The starting design is an antibody Fv modelled against a bacterial Cupin 2 conserved barrel domain-containing protein. All structures and binding effects here are computed, not measured.

Target sequence: MNLVKITAGPDGKSLFQDTPITLTDKGKFGRFSDLQVVPGFMFREASADYASGWHVVPNPVYLIFLSGQVEITVGTGEKRVFGAGSVIYADDMVGEGHSTRSVSSDPVQSILINLPVKA

Starting design: VH: EVQLVQSGAEVKKPGSSVKVSCKASGYTLSDYPISWVRQAPGQGLEWMGEILLFWDTIYYAQKFQGRVTITADESTSTAYMELSSLRSEDTAVYYCARGHPESNNVLGYWGQGTLVTVSS VL: NFMLTQPHSVSESPGKTVTISCTRSSGSITSGFVQWYQQRPGSAPTTVIYRDSNRASGVPDRFSGSIDSSSNSASLTISGLKTEDEADYYCQSYDRGLKTFVFGGGTKLTVL

Structure prediction before any mutation:
Amino acid sequence: MNLVKITAGPDGKSLFQDTPITLTDKGKFGRFSDLQVVPGFMFREASADYASGWHVVPNPVYLIFLSGQVEITVGTGEKRVFGAGSVIYADDMVGEGHSTRSVSSDPVQSILINLPVKA
Amino acid sequence: EVQLVQSGAEVKKPGSSVKVSCKASGYTLSDYPISWVRQAPGQGLEWMGEILLFWDTIYYAQKFQGRVTITADESTSTAYMELSSLRSEDTAVYYCARGHPESNNVLGYWGQGTLVTVSS
Amino acid sequence: NFMLTQPHSVSESPGKTVTISCTRSSGSITSGFVQWYQQRPGSAPTTVIYRDSNRASGVPDRFSGSIDSSSNSASLTISGLKTEDEADYYCQSYDRGLKTFVFGGGTKLTVL
Repeated sequence: MNLVKITAGPDGKSLFQDTPITLTDKGKFGRFSDLQVVPGFMFREASADYASGWHVVPNPVYLIFLSGQVEITVGTGEKRVFGAGSVIYADDMVGEGHSTRSVSSDPVQSILINLPVKA
Repeated sequence: EVQLVQSGAEVKKPGSSVKVSCKASGYTLSDYPISWVRQAPGQGLEWMGEILLFWDTIYYAQKFQGRVTITADESTSTAYMELSSLRSEDTAVYYCARGHPESNNVLGYWGQGTLVTVSS
Repeated sequence: NFMLTQPHSVSESPGKTVTISCTRSSGSITSGFVQWYQQRPGSAPTTVIYRDSNRASGVPDRFSGSIDSSSNSASLTISGLKTEDEADYYCQSYDRGLKTFVFGGGTKLTVL
């Protein structure tokens, strides 16, 4: 199970990091990650013509894609397309951040989880 | 088309407050940050702060911390800037500006400006 | 905090080229992208250059932006000067640590 992180490197340019989610065997119920306690979550729908522009996130965020597709460009210039089943963690809180646009004809549906900034 | 239309000119006495409005049209207010920038007569541009409605986050320039309050009302697509304890040096044109479609660090669309005159 | 220093005024004849400098006082000019705004008398500013060298929509290709790391500065270059280019020009950058926009002092361009 892959988690794609978007984080700022030492030069302030955001980059993708592929991070495996560690799962522990729990018998007949399957394999589980460690418990993640979050403040809450929102369901989100973005239109097929959605484009965010370059921005940082002011706080860490999980984005879990349910349908549709987006292309994300990071500060290194790398682009990736994300769709149903993709899990992103973004904490690029400095620099120019990243840019997101819809690349599917269907609306993009996702779950957004805002995390507090660590003290 | 994206438009930012500001409230009209105001004449204020020292020690009072002013609240300038910025009505946005042509886009959803929470999609982009709104910054407030002022310009004293014959002077340069000075950033006061910004509101990032989507993120529920407000930043203030250190110089104005404690005197400026930035708010927004999504139902009316209007952002507000309130400056308290006015002094004569606060006489300026106050602009609202929205983030550019290509980057939030770029002030891509500007309101027409609101002249605030502080005189005794 | 850092400051962005611009010349107070520059002048040049129609058809010539002018360069307006923007020098950063502390930290590297490359640590934040530089924007350039044009302000005509009585009007709000408009974006000319964003992210160091990209022209905003509708801006002629005779406007260009560049970065010089060795002098810790950005430059706006206007070639083929026209009388309509007469305006005030401001550079702007972003302070990553303070989440604040920093403007240069502005440069008055006169086209003689």

HC and LC mark the binder's heavy and light chains, each numbered sequentially rather than by an antibody scheme. Residues without a chain label belong to the target.

The Fv sits mainly on two target loops. Along the first, HC Glu102 and HC Asn104 of CDR-H3 form backbone-to-backbone hydrogen bonds with Trp54, while HC Trp55 of CDR-H2 covers Val57 and Pro58. On the second, HC Asn105 and LC Phe33 meet Glu96, and LC Arg96 lies against Gly95. Each step modifies the template, meaning the best design so far.

## Step 1

HC p.Ser103Asp is paired with LC p.Arg51Tyr. The serine, in CDR-H3, grazes Trp54 and Glu96, and the arginine, in CDR-L2, rests against Trp54. The modelled interface deteriorates sharply, and the template stays. No reliable pose emerges. Losing the arginine's packing may be responsible, but the two effects cannot be separated here.

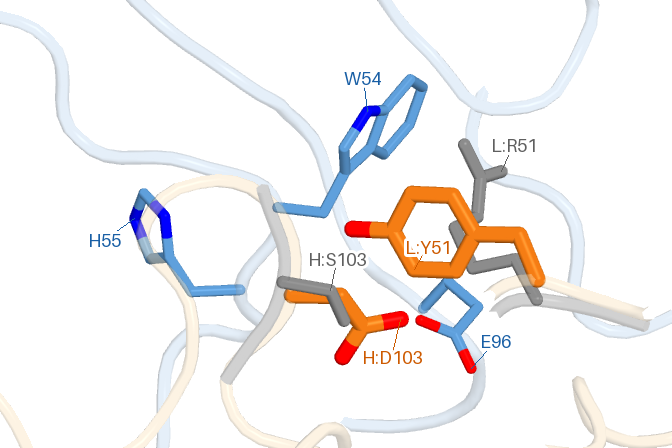
HC p.Ser103Asp and LC p.Arg51Tyr are laid onto the template pose, with old side chains gray, new ones orange, and target Trp54, His55 and Glu96 blue. Throughout, dashed lines are the polar contacts of just the one model drawn; the description keeps to bonds found in a majority of the models.

## Step 2

CDR-H3 receives HC p.Pro101Asn and HC p.Asn104Gly. The proline lightly touches Ser52 and Gly53; the asparagine pairs with the Trp54 backbone and packs against His55. Predicted binding is greatly reduced, so neither is kept. The variant cannot be placed with confidence. Removing a proline and adding a glycine plausibly loosens the loop.

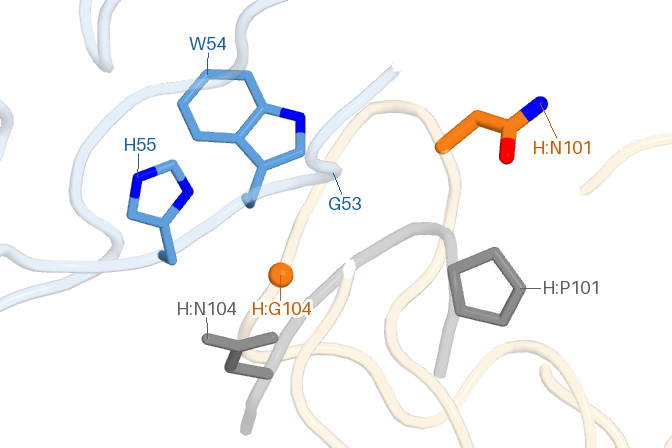
HC p.Pro101Asn and HC p.Asn104Gly appear with target Gly53, Trp54 and His55.

## Step 3

HC p.Ile58Leu alters a CDR-H2 residue with no stable target contact, while HC p.Asn104Ser shortens the side chain lying against His55. The pair scores far below the template and is dropped. Its binding geometry is uncertain. Serine can still offer backbone hydrogen bonds, but may be too small to cover His55.

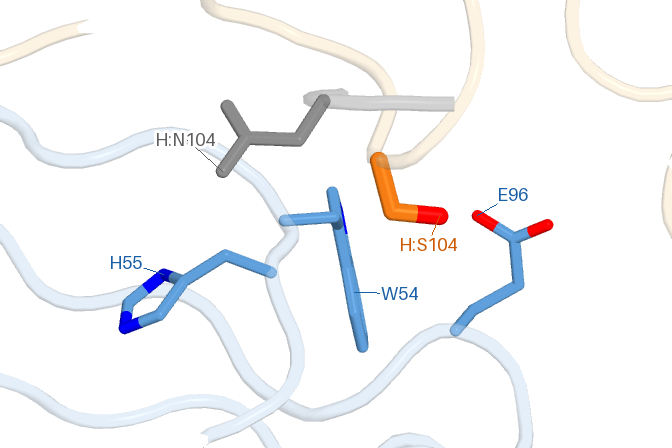
HC p.Asn104Ser is overlaid on the template pose beside target Trp54, His55 and Glu96.

## Step 4

The light chain takes LC p.Phe33His in CDR-L1 and LC p.Gly97Arg in CDR-L3. The phenylalanine leans on Glu96, and the glycine makes no lasting contact. The predicted effect is negative, leaving the template in place. With no dependable pose, contacts cannot show which substitution is responsible.

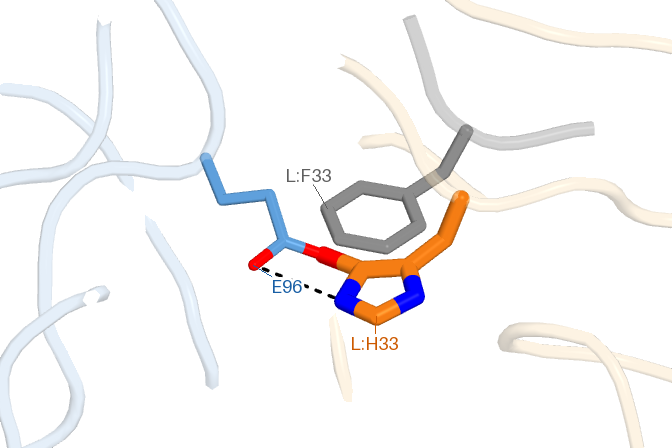
LC p.Phe33His is shown with target Glu96.

## Step 5

HC p.Pro101Ile replaces the proline skimming Ser52 and Gly53, and LC p.Arg51His replaces the arginine against Trp54. Together they are expected to reduce affinity substantially and are set aside. No clear binding mode remains. Histidine lacks arginine's reach and isoleucine lacks proline's backbone restraint, either of which could matter.

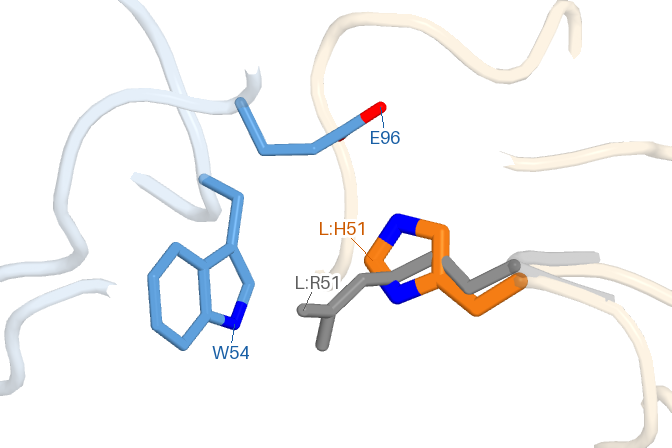
LC p.Arg51His is placed on the template pose near target Trp54 and Glu96.

## Step 6

This step combines HC p.Tyr32Pro, at a CDR-H1 position without steady target contact, and HC p.Ser103Phe, where serine brushes Trp54 and Glu96. The variant scores far below the template, which stands. Its placement is unresolved. Proline might distort CDR-H1, or the phenyl ring might crowd the space beside Trp54.

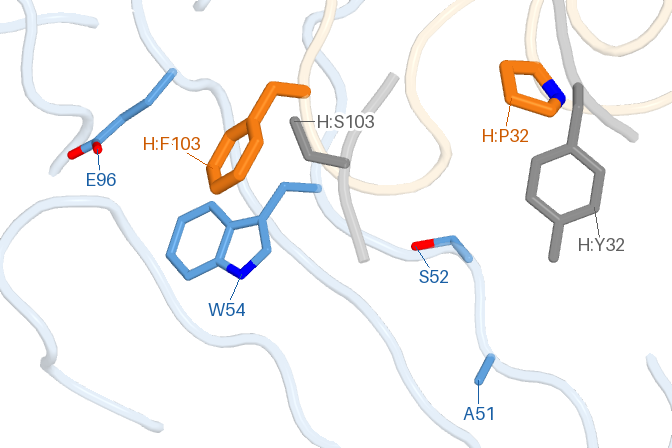
HC p.Tyr32Pro and HC p.Ser103Phe are drawn with target Ala51, Ser52, Trp54 and Glu96.

## Step 7

HC p.Trp55His comes with LC p.Arg96Lys. The tryptophan covers Val57 and Pro58; the arginine hydrogen-bonds to the Asp11 backbone and contacts Gly12 and Gly95. The predicted effect is strongly negative, and both are discarded. There is no trustworthy pose, but a smaller, more polar ring probably covers the nonpolar valine and proline less well.

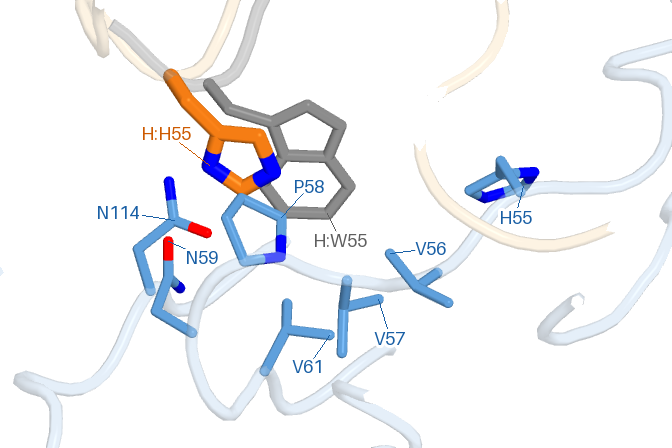
HC p.Trp55His is overlaid on the template pose among target His55 to Asn59, Val61 and Asn114.

## Step 8

HC p.Asn105Phe replaces a CDR-H3 hydrogen-bond partner of Glu96, and LC p.Arg96Ser replaces the arginine reaching Asp11, Gly12 and Gly95. Predicted binding is greatly improved, and this variant becomes the template.

HC Phe105 packs against His55, Val56 and Glu96, spanning both target loops. LC Ser96 gives up Asp11 and Gly12, settles against Val94 and Gly95, and hydrogen-bonds to the Gly95 backbone. Added nonpolar burial and a closer CDR-L3 fit may both contribute; neither is tested alone.

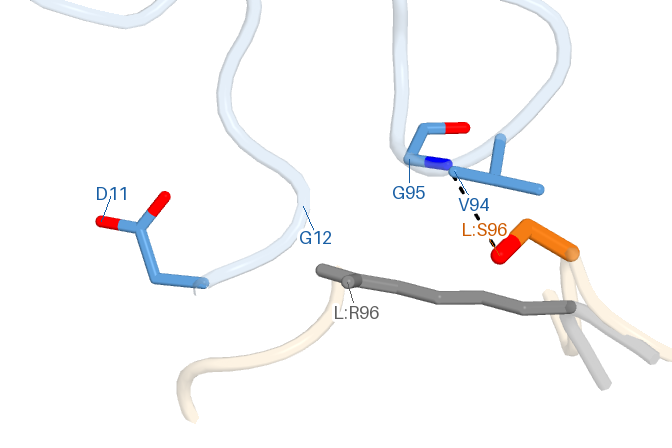
LC p.Arg96Ser appears with target Asp11, Gly12, Val94 and Gly95.

## Step 9

The substitutions are HC p.Ser103Lys and LC p.Arg51Tyr. In this template the serine grazes Gly53 and Trp54, while the arginine packs against Trp54 and forms a salt bridge with Glu96. The modelled interface deteriorates severely, so the step 8 template stays. No convincing pose results. Tyrosine cannot supply that salt bridge, and lysine may fit poorly beside Trp54.

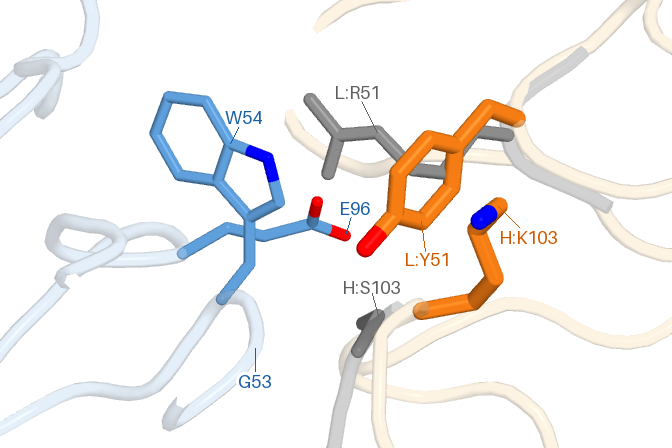
HC p.Ser103Lys and LC p.Arg51Tyr are laid onto the template pose with target Gly53, Trp54 and Glu96.

## Step 10

HC p.Trp55Thr exchanges the ring over Val57 and Pro58, and HC p.Glu102Trp changes a residue whose backbone pairs with Trp54. The combination is expected to reduce affinity greatly and is not retained. The complex is too uncertain to read. Threonine likely leaves the nonpolar patch exposed, and a tryptophan in CDR-H3 evidently does not compensate.

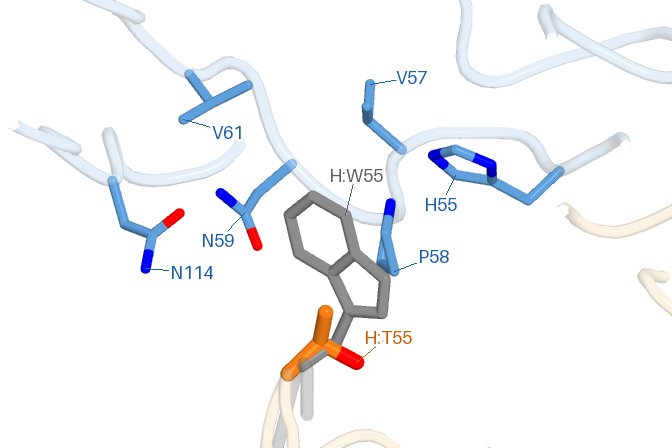
HC p.Trp55Thr is set on the template pose near target His55, Val57, Pro58, Asn59, Val61 and Asn114.

## Step 11

Two tyrosines enter through HC p.Glu102Tyr and LC p.Ser96Tyr. The glutamate bonds to Trp54 through its backbone; the serine fits against Val94 and hydrogen-bonds to Gly95. Predicted binding is much reduced, and the template holds. The variant has no well-defined pose. Either ring could be too bulky where the binder closely approaches the target backbone.

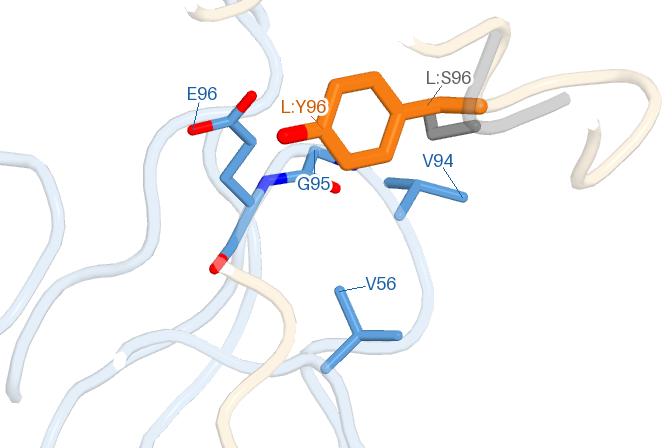
LC p.Ser96Tyr is superimposed on the template pose with target Val56, Val94, Gly95 and Glu96.

## Step 12

HC p.Pro101His and HC p.Ser103Ile alter two glancing contacts, the proline's with Ser52 and Gly53 and the serine's with Gly53 and Trp54. The result scores far below the template and is dropped. No reliable contacts can be assigned. These positions may shape CDR-H3 more than their light contact suggests.

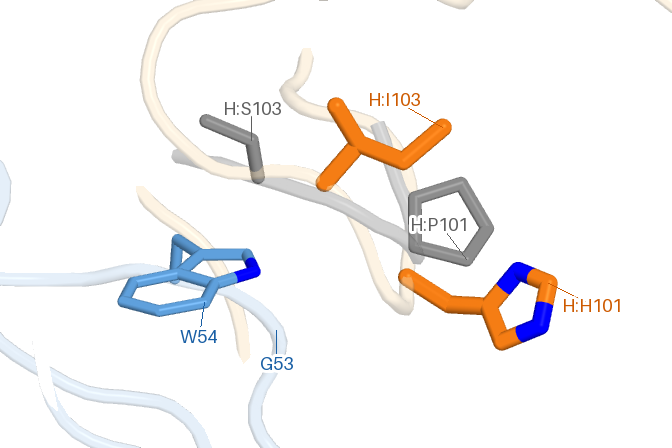
HC p.Pro101His and HC p.Ser103Ile are overlaid on the template pose beside target Gly53 and Trp54.

## Step 13

HC p.Ser103Asp is now combined with LC p.Phe33His. The serine skims Gly53 and Trp54, and the phenylalanine meets Glu96 through packing and a backbone hydrogen bond. The modelled interface improves, and both substitutions join the template.

HC Asp103 packs against Trp54, and LC His33 hydrogen-bonds to Glu96. Nearby, HC Asn104 gains a hydrogen bond to the Ser52 backbone, while HC Phe105 loses its packing with Glu96. A polar ring plausibly suits that acidic residue. Both substitutions appear in lower-scoring variants in steps 1 and 4, so their partners there, or the older template, may explain those results.

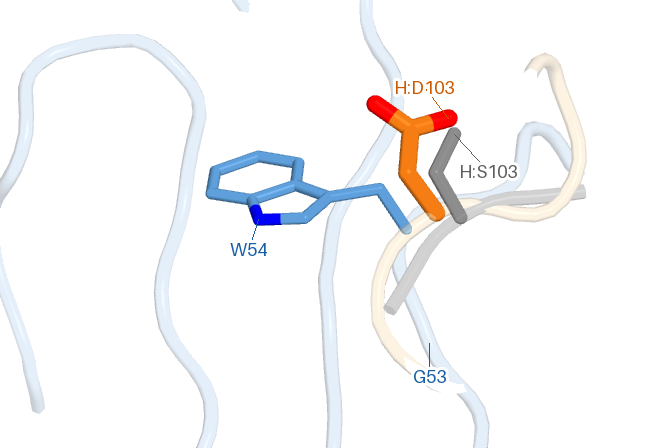
HC p.Ser103Asp is shown with target Gly53 and Trp54.

## Step 14

HC p.Pro101Glu replaces the proline bordering Ser52 and Gly53, and LC p.Ser96Gln lengthens the residue against Val94 and Gly95. The predicted effect is negative, so the step 13 template remains.

HC Glu101 forms a backbone-to-backbone hydrogen bond with Gly53, and LC Gln96 preserves the serine's packing and hydrogen bond. These contacts do not explain the decline; greater flexibility is one possibility.

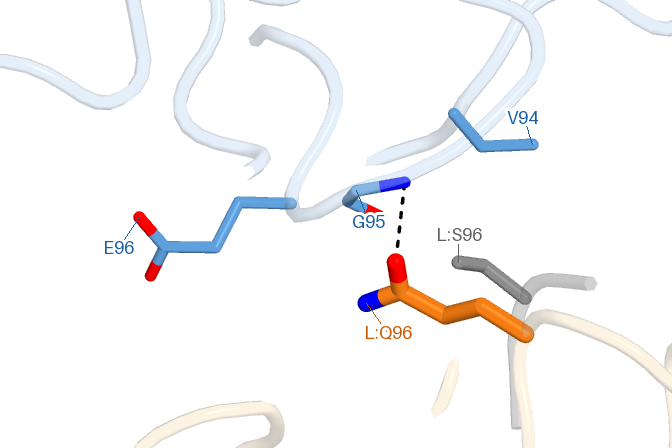
LC p.Ser96Gln is drawn with target Val94, Gly95 and Glu96.

## Step 15

HC p.Glu102Phe changes a backbone partner of Trp54, alongside LC p.Ser96His at the contact with Val94 and Gly95. Predicted binding is sharply reduced, and neither carries forward. The model finds no secure placement. As in step 11, rings seem poorly tolerated at one or both positions.

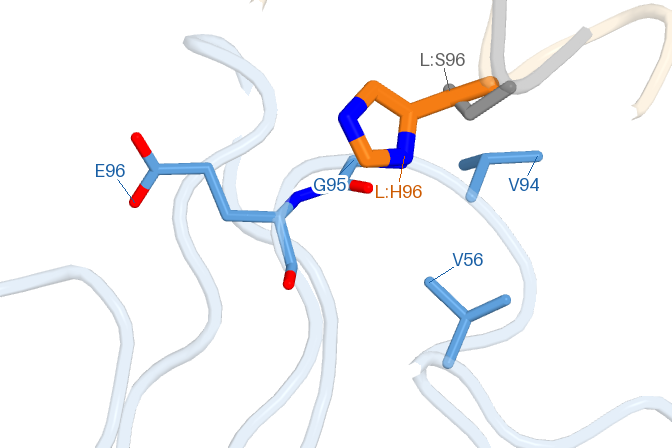
LC p.Ser96His is placed on the template pose near target Val56, Val94, Gly95 and Glu96.

## Step 16

HC p.Asn104Phe accompanies LC p.Gly97Tyr. The asparagine hydrogen-bonds to the backbones of Ser52 and Trp54 and rests on His55; the glycine only just reaches Val94. The pair is expected to enhance affinity and enters the template.

HC Phe104 loses the Ser52 bond but keeps the backbone pairing with Trp54 and packs against Gly53 and His55. LC Tyr97 lies on Val94, and HC Phe105 gains contact with Trp54. Broader packing across both loops probably outweighs the lost hydrogen bond, though each ring's share is unknown.

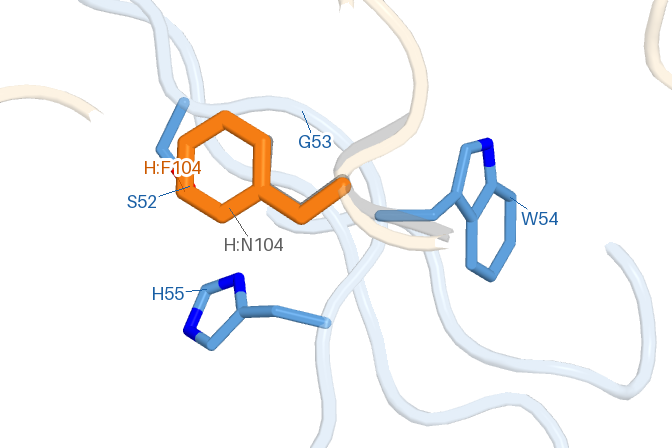
HC p.Asn104Phe appears with target Ser52, Gly53, Trp54 and His55.

## Step 17

CDR-H2 receives HC p.Leu52Tyr and HC p.Trp55Leu. The leucine grazes Pro58, while the tryptophan now spans Val57, Pro58, Asn59 and Val61. The modelled interface deteriorates, and the template is retained.

HC Tyr52 makes only faint contact with Ser52, HC Leu55 reaches just Pro58, and HC Phe105 loses its packing against Val56. Leucine is hydrophobic, but seems too small to replace the indole's broad surface.

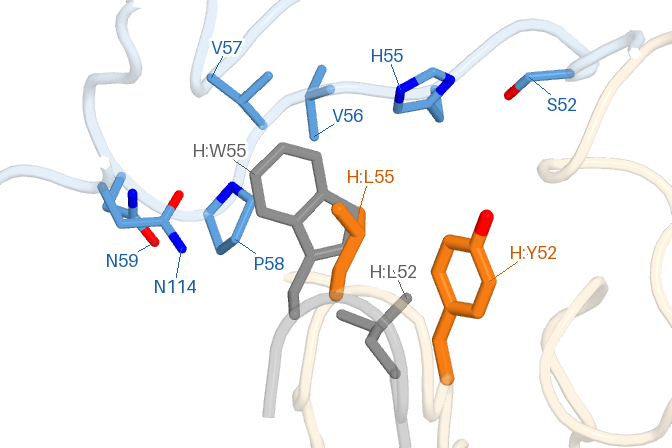
HC p.Leu52Tyr and HC p.Trp55Leu are shown with target Ser52, His55 to Asn59, and Asn114.

## The resulting design

The step 16 variant is the best overall, scoring far above the start with a confidently predicted interface. It carries HC p.Ser103Asp, HC p.Asn104Phe, HC p.Asn105Phe, LC p.Phe33His, LC p.Arg96Ser and LC p.Gly97Tyr.

Final sequence: VH: EVQLVQSGAEVKKPGSSVKVSCKASGYTLSDYPISWVRQAPGQGLEWMGEILLFWDTIYYAQKFQGRVTITADESTSTAYMELSSLRSEDTAVYYCARGHPEDFFVLGYWGQGTLVTVSS VL: NFMLTQPHSVSESPGKTVTISCTRSSGSITSGHVQWYQQRPGSAPTTVIYRDSNRASGVPDRFSGSIDSSSNSASLTISGLKTEDEADYYCQSYDSYLKTFVFGGGTKLTVL

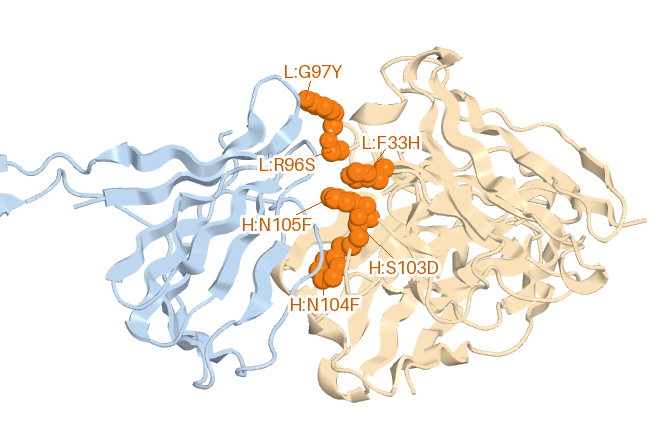
The whole final complex shows the target in pale blue and the binder in pale orange, with side chains that differ from the start as orange spheres.

The predictions favor a binder whose CDR-H3 pairs with the target backbone, through HC Pro101 at Gly53 and HC Glu102 and HC Phe104 at Trp54. Aromatic side chains at HC positions 104 and 105 cover Gly53 to Val56, while the short HC Asp103 and long LC Arg51 pack against Trp54. In CDR-H2, the broad ring of HC Trp55 covers the patch around Pro58, supported by HC Thr57, and HC Phe54 reaches the strand residues Arg44 and Leu112.

On the second loop, they favor a hydrogen-bond partner for Glu96 at LC position 33, a small polar residue against Gly95 at LC position 96, and an aromatic over Val94 at LC position 97. LC Lys99 adds a hydrogen bond to the Met93 backbone.

Because every step pairs two substitutions, single-position preferences remain inferences. Within that limit, the predictions argue against shrinking HC positions 55 or 104, replacing HC Pro101 or LC Arg51, putting rings at HC position 102 or LC position 96, and placing bulky side chains at HC position 103.